User: The target is a pectate lyase from Chitinophaga sp. CF418, possibly a single domain of it: MGDGSQAEDQKPIFRLENGAVLKNVKIGAPGCDGVHVYGNATLENVQWPDVGEDAMTLKSKGTVTLTNCVAQKAYDKILQINADGTIILNNFKATTFGKVLRTNGSGQYAVTVTINGGTFSGGTNIVCTESVNLRVRYRNITTSSVTKLWEVPNSSQVSTY

The starting minibinder is: MTKTYRFTDPDGNTIEIELSDDDPDSAAYLSFHDEDGEYNEVGLRYKNGKLVPFPAEGSKSAEEALARYRLLR

Predicted complex (target, then binder):
Amino acid sequence: MGDGSQAEDQKPIFRLENGAVLKNVKIGAPGCDGVHVYGNATLENVQWPDVGEDAMTLKSKGTVTLTNCVAQKAYDKILQINADGTIILNNFKATTFGKVLRTNGSGQYAVTVTINGGTFSGGTNIVCTESVNLRVRYRNITTSSVTKLWEVPNSSQVSTY
Amino acid sequence: MTKTYRFTDPDGNTIEIELSDDDPDSAAYLSFHDEDGEYNEVGLRYKNGKLVPFPAEGSKSAEEALARYRLLR
């Protein structure tokens, strides 16, 4: 059964596949439902001034690099992870958020999250996952008013580098 | 070989997409809701030095769908 999933039947404004790059865009006009990624993608200087539900969703296994991206007002989550993969955040800014990165709770996804610089203010979690197969490494972050930075099964899943 | 394409959408927002011919499956899709509220997509590839639009969900004509955007120089 293909999981087009009724709960996740959101339509994106951009879909990126297998190495496409989206850059220098502001996503927040009415009717914008974020970015879907299949495989590898790069987002550079992408701004979501009012995320709402999801800013970006990883739909199939790949590496996604987000550089100099800014996301604000994410009621639930900014980056939804529905596949195995590698997520690299370079100089990521998040303000007023639920979770910056969240995996689909039904899956034990193997995900590597690298955070190379970022500012995270006013939220619940930077990473929230039930997967024991997800790893976070981070450096050069500034946080304020974040309830629990890492909501993960085992604290050993998170390290500095 | 990569190429950057800049567009404005129907609301005047600018969009920049970089495409490469290194992976034949590489593509970016622009989406919109038409006058009846139905979801539409147009796909974009870079092949043989050219932007190659192709129809995707909801769209029968890539040329018609892409015409909703202004390709910038």
């Amino acid at each position: 059964m293909g999981d087009g999933s009724q709960a996740e039947d959101q339509k994106p404004i951009f879909r990126l596949e297998n190495g496409a790059v989206l850059k220098n865009v502001k996503i927040g006009a009415p009717g914008c439902d974020g970015v879907h990624v299949y495989g590898n993608a790069t987002l550079e200087n992408v701004q979501w001034p009012d995320v709402g539900e999801d800013a970006m969703t990883l739909k199939s296994k790949g590496t996604v690099t987000l550089t100099n991206c800014v996301a604000q007002k994410a009621y639930d989550k900014i980056l939804q992870i529905n596949a195995d993969g590698t997520i690299i955040l370079n100089n990521f800014k998040a303000t007023t958020f639920g979770k910056v990165l969240r995996t689909n709770g039904s899956g034990q996804y193997a995900v590597t999250v690298t955070i190379n610089g970022g500012t995270f203010s006013g939220g619940t979690n930077i990473v929230c996952t039930e997967s024991v197969n997800l790893r976070v490494r981070y450096r050069n972050i500034t946080t304020s008013s974040v309830t629990k930075l890492w909501e993960v099964p085992n604290s050993s899943q998170v390290s500095t580098y | 070989m990569t190429k950057t394409y800049r567009f404005t959408d129907p609301d005047g927002n600018t969009i920049e997409i970089e495409l490469s011919d290194d992976d034949p499956d590489s593509a970016a899709y622009l989406s919109f809701h038409d006058e009846d509220g139905e979801y539409n997509e147009v796909g974009l590839r870079y092949k043989n030095g050219k932007l190659v639009p192709f129809p995707a969900e909801g769209s029968k004509s890539a040329e018609e769908a892409l015409a909703r955007y202004r390709l910038l120089r």

Where does it sit?

Reply: It lies against the target's K11 to V25, two strands and their adjoining loops. Binder strand 2 forms backbone hydrogen bonds with target V21 and K23, and strand 3 with target I13, R15 and E17. All structures here are computed, and effects on binding are inferred from those models rather than measured.

User: Take I15F+H33F. Binder I15, on strand 2, packs against target F14, while H33, on strand 3, has no steady contact.

Reply: This mutant is predicted to improve binding and becomes the working design. Binder F15 keeps target F14 and also reaches L22 and V25, while F33 makes no lasting contact. The larger ring probably covers this hydrophobic patch better, though the edits are not separated.

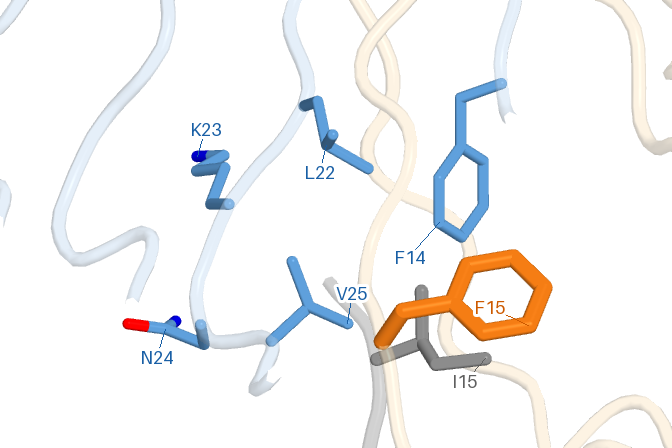
Binder I15F beside target F14, L22 and V25, with the old side chain gray, the new one orange and target residues blue. Dashes in these pictures mark polar contacts in a single prediction; only those that persist from model to model count as bonds in the text.

User: What about S26N+E38R? Binder loop residue S26 touches target N18 and hydrogen-bonds to its backbone. E38, on strand 4, has no stable partner.

Reply: Predicted affinity is higher, so both edits carry forward. Binder N26 bonds to the backbone of both target N18 and G19, plausibly because its amide reaches farther than a hydroxyl. Binder R38 stays unpaired, and F15 loses target L22.

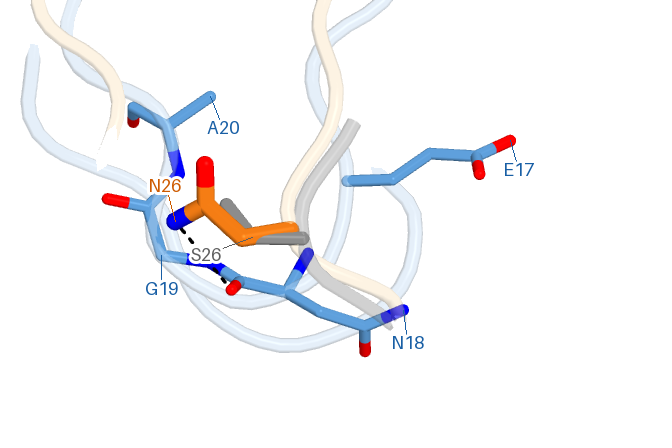
Binder S26N near target N18 and G19.

User: And F15R+Y29E+F33Y+G37S? Binder F15 touches target F14 and V25. Y29, on strand 3, lies against target R15 and E17 and hydrogen-bonds to both. Binder F33 and G37 lack steady contacts.

Reply: It ranks far lower, with no reliable placement on the target. Putting a charge on the hydrophobic patch and removing the tyrosine ring could each be costly, but four simultaneous edits leave the cause open.

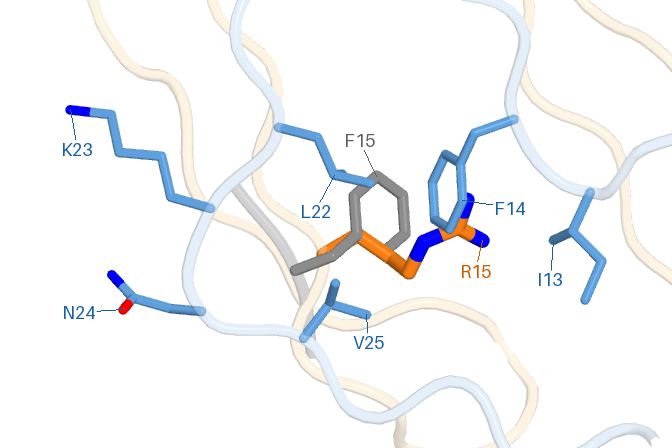
Binder F15R overlaid on the earlier design's pose, near target F14, L22 and V25.

User: How does T2S+D25N fare? Binder T2, on strand 1, has no regular contact. Loop residue D25 touches target N18 and bonds to it through its own backbone.

Reply: Predicted binding is essentially unchanged, and the working design stays. Binder N25 keeps both contacts, as expected of a bond that needs no particular side chain.

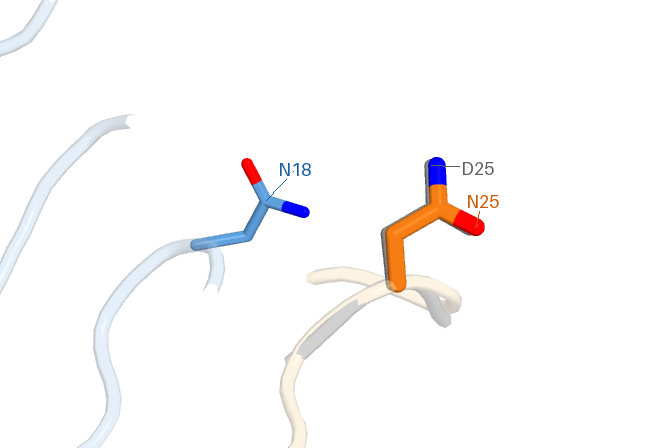
Binder D25N beside target N18.

User: Consider I17W+N26E. Binder I17, on strand 2, grazes target F14, V21 and L22, and N26 holds the backbone of target N18 and G19.

Reply: The pair is predicted to impair binding severely, and no trustworthy pose emerges. Tryptophan may be too bulky there, and glutamate lacks asparagine's hydrogen-bond donor. Either could be responsible.

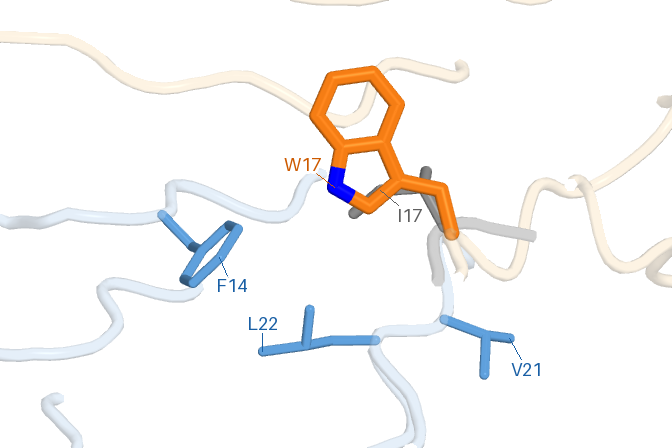
Binder I17W overlaid on the earlier design's pose, near target F14, V21 and L22.

User: What of T14P+D25N? Binder T14, on strand 2, brushes target N24 and V25, and D25 sits against target N18.

Reply: The mutant ranks about level and is not kept. Contacts at both positions persist. Proline often disrupts strands, but this peripheral spot appears to tolerate it.

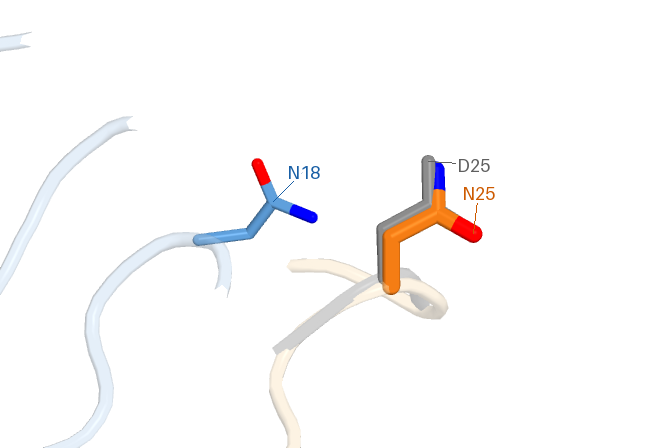
Binder D25N next to target N18.

User: Next is T14V+D23N+N26D+F33Y. Binder T14 skims target N24 and V25, loop residue D23 skims target N18, N26 bonds to target N18 and G19, and F33 has no steady partner.

Reply: Predicted affinity is much lower. Binder D26 gives up both bonds, instead resting on target G19 and bonding to the A20 backbone. Binder V14 and N23 keep their light contacts, Y33 grazes target K11, and I17 gains target L22. Losing the amide donor is a plausible cause, though it is not isolated.

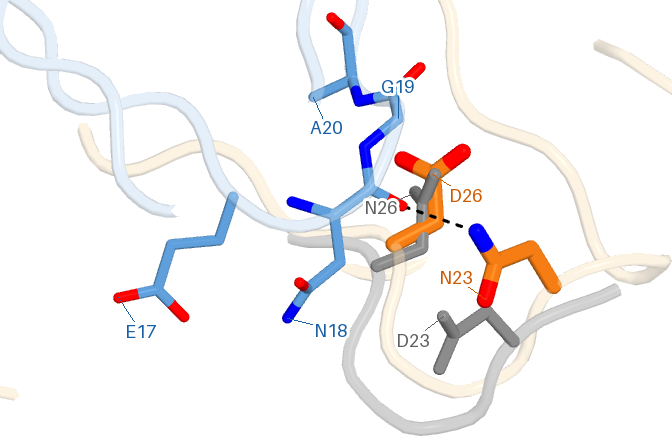
Binder N26D and D23N near target N18, G19 and A20.

User: And E18K+D23R? Binder E18, on strand 2, pairs its backbone with target V21 and forms a salt bridge with target K23. Binder D23 only brushes target N18.

Reply: There is little predicted change, so neither edit is adopted. Binder K18 keeps the backbone pairing, but the salt bridge goes, as does binder T4's bond to target K23. Meanwhile binder F15 regains target L22, and D25 adds a bond to target N18. The bridge seems dispensable, unless these gains offset its loss.

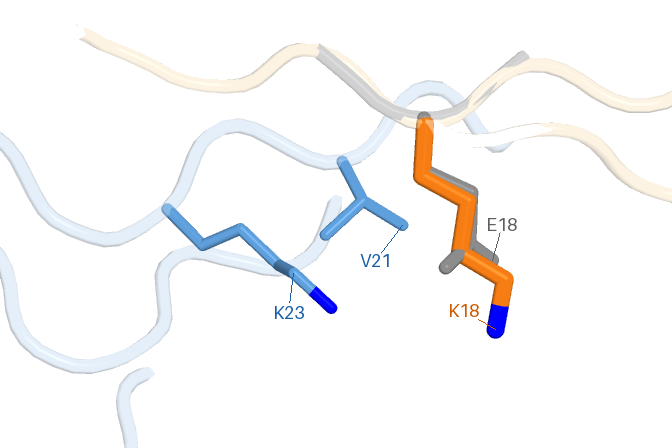
Binder E18K beside target V21 and K23.

User: What happens with E18Q+E57Y? Binder E18 forms a salt bridge with target K23, and loop residue E57 forms one with target K11.

Reply: It ranks about the same, leaving the working design in place. Both bridges disappear and binder Y57 finds no partner, while Q18 still pairs with target V21. These charge pairs probably add little, perhaps because water competes for them.

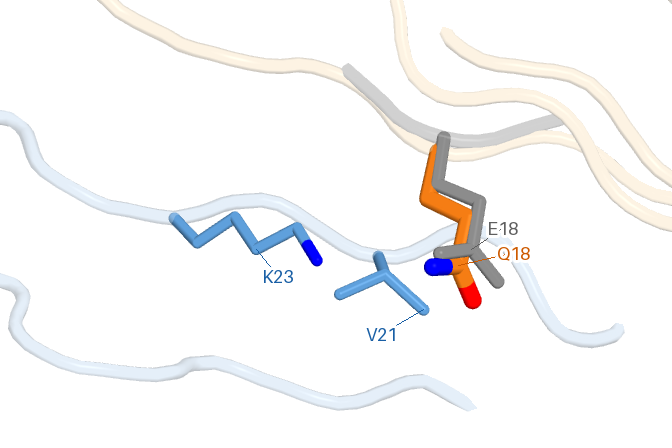
Binder E18Q beside target V21 and K23.

User: Take F15M+F33I. Binder F15 rests on target F14 and V25, while F33 has no lasting contact.

Reply: This one is predicted to impair binding. Binder M15 touches the same two residues, and I33 reaches target M1. The contacts alone do not explain the drop, although a flexible chain may fit the patch less snugly than a ring.

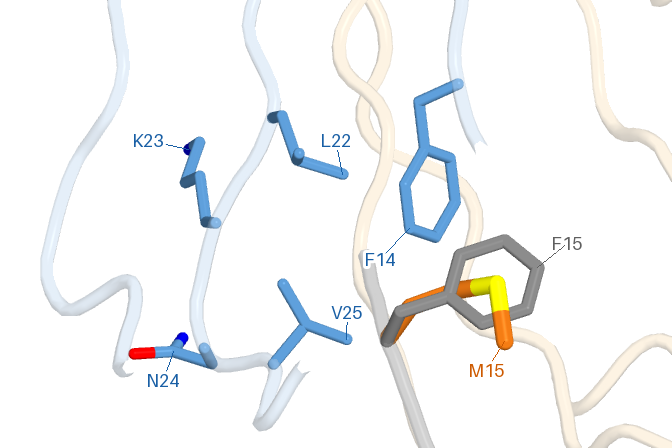
Binder F15M near target F14 and V25.

User: How about F15Y+Y39R? Binder F15 contacts target F14 and V25, and Y39, on strand 4, lies against target K11.

Reply: Predicted affinity falls sharply. Binder Y15 keeps its neighbors, but R39 loses target K11. Binder E57's salt bridge, T4's bond and N26's packing against target N18 also vanish. Arginine may be repelled by the lysine, or the added hydroxyl may suit the hydrophobic patch poorly.

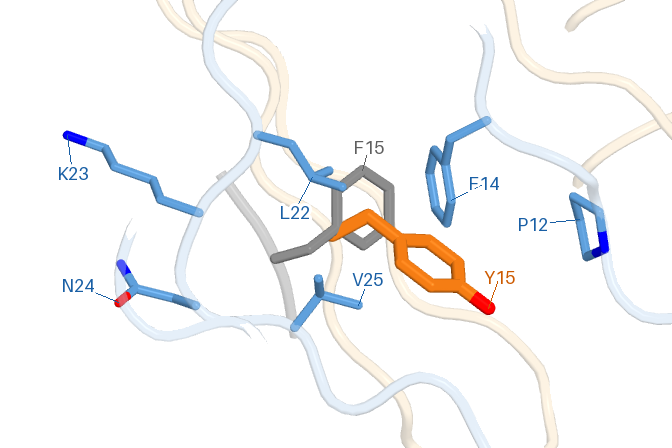
Binder F15Y near target F14, L22 and V25.

User: And F33L+E41Q? Binder F33 has no steady partner, and E41, on strand 4, forms a salt bridge with target R15.

Reply: The ranking hardly moves, and the edits are dropped. Binder L33 stays unengaged, and Q41 merely grazes target P12 and R15. Binder Y29 gains a hydrogen bond to that arginine, possibly making up for the bridge.

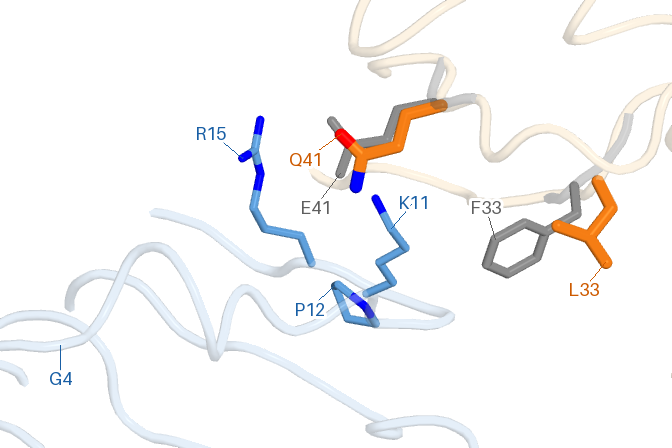
Binder E41Q and F33L near target K11, P12 and R15.

User: What about S31A+K60E? Binder S31, on strand 3, touches target I13 and bonds to its backbone through both hydroxyl and main chain. K60, in the helix, has no regular contact.

Reply: Predicted binding holds steady, and the working design remains. Binder A31 retains the packing and main-chain bond, E60 stays unpaired, and F15 picks up target L22. The hydroxyl appears optional.

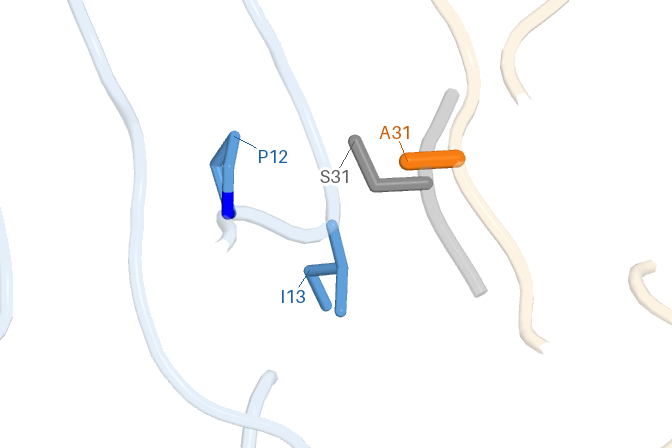
Binder S31A beside target P12 and I13.

User: Consider L19N+D23N. Binder L19, on strand 2, lightly touches target A20, and D23 lightly touches target N18.

Reply: The mutant ranks much lower and has no dependable pose. Such faint contacts do not account for that. The leucine may support the binder's own fold, but D23N could also contribute.

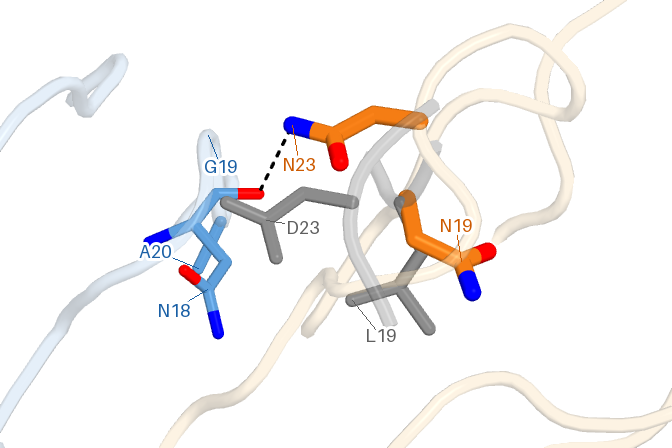
Binder D23N and L19N near target N18, G19 and A20.

User: What of T14P+E41Q+E64A+R73N? Binder T14 brushes target N24 and V25, and E41 pairs with target R15. Helix residue E64 and terminal R73 lack steady contacts.

Reply: Together they are predicted to improve binding, and all four enter the working design. Binder P14 just grazes target N24, and the other three have no steady contact. Elsewhere, binder F15 and I17 pack against target L22, and F33 against target I13, while the salt bridges to target K11 and R15 are gone. A subtle shift toward hydrophobic packing may explain the gain, but no single edit can be credited.

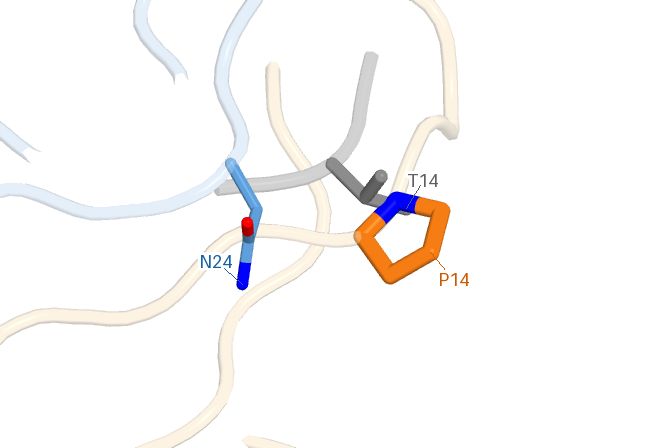
Binder T14P beside target N24.

User: And E18Q+L19W? Binder E18 pairs with target V21 and bridges to target K23, while L19 skims target A20.

Reply: Predicted affinity is far lower, with no credible pose. E18Q was tolerated in an earlier mutant, so suspicion falls on tryptophan. Both replacements of binder L19 accompany large losses, suggesting that its size and hydrophobicity help shape strand 2.

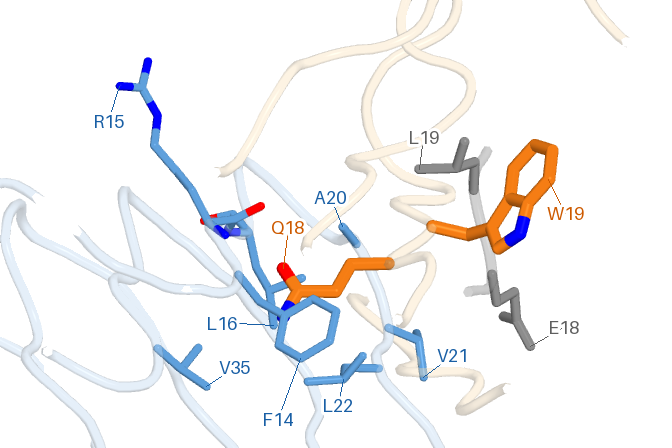
Binder E18Q and L19W overlaid on the earlier design's pose, near target A20, V21 and L22.

User: How does E16R+F33P fare? Binder E16, on strand 2, pairs its backbone with target K23 and hydrogen-bonds to target N24. Binder F33 now lies against target K11, I13 and C32.

Reply: It ranks far lower, and the complex cannot be modelled with confidence. Arginine may repel target K23, while proline removes the ring and could distort strand 3.

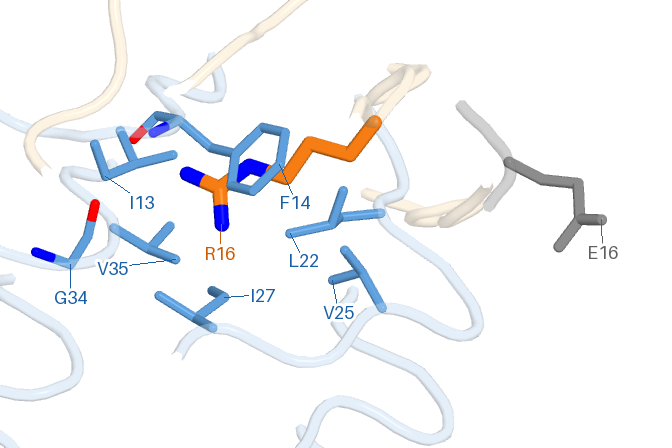
Binder E16R overlaid on the earlier design's pose, near target F14, L22 and V25.

User: Which design is best overall, and what does this target want?

Reply: The best carries T14P+I15F+S26N+H33F+E38R+E41Q+E64A+R73N, and ranks far above the start with a confidently predicted interface: MTKTYRFTDPDGNPFEIELSDDDPDNAAYLSFFDEDGRYNQVGLRYKNGKLVPFPAEGSKSAEAALARYRLLN

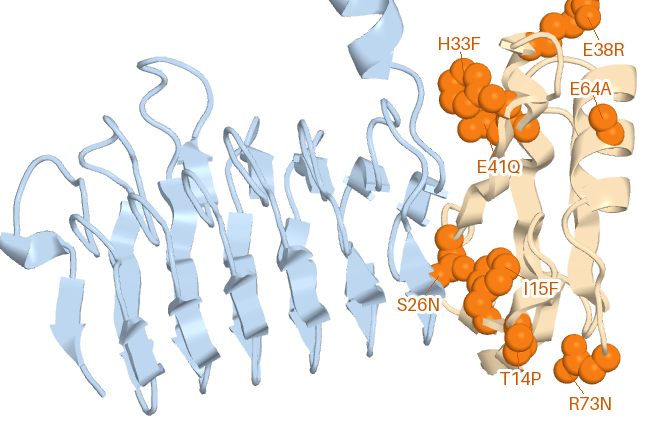
The final complex, with the target pale blue, the binder pale orange and side chains that differ from the start as orange spheres.

The predictions favor backbone pairing on both sides of the site: binder E16 and E18 with target K23 and V21, and binder A27, Y29 and S31 with target E17, R15 and I13. They also favor hydrophobic cover for target F14, L22 and V25, supplied by binder F15, I17, L30 and Y69. Asparagine suits binder position 26, where it bonds to the target's loop backbone, and aromatic rings at binder 29, 33 and 39 lie along target K11 to E17.

The salt bridges from binder 18, 41 and 57 look expendable, as does the hydroxyl at 31. Although the edits came in groups, the predictions argue against replacing binder F15, L19 or Y29, and against tryptophan at 17, acids at 26, arginine at 16 or 39, and proline at 33.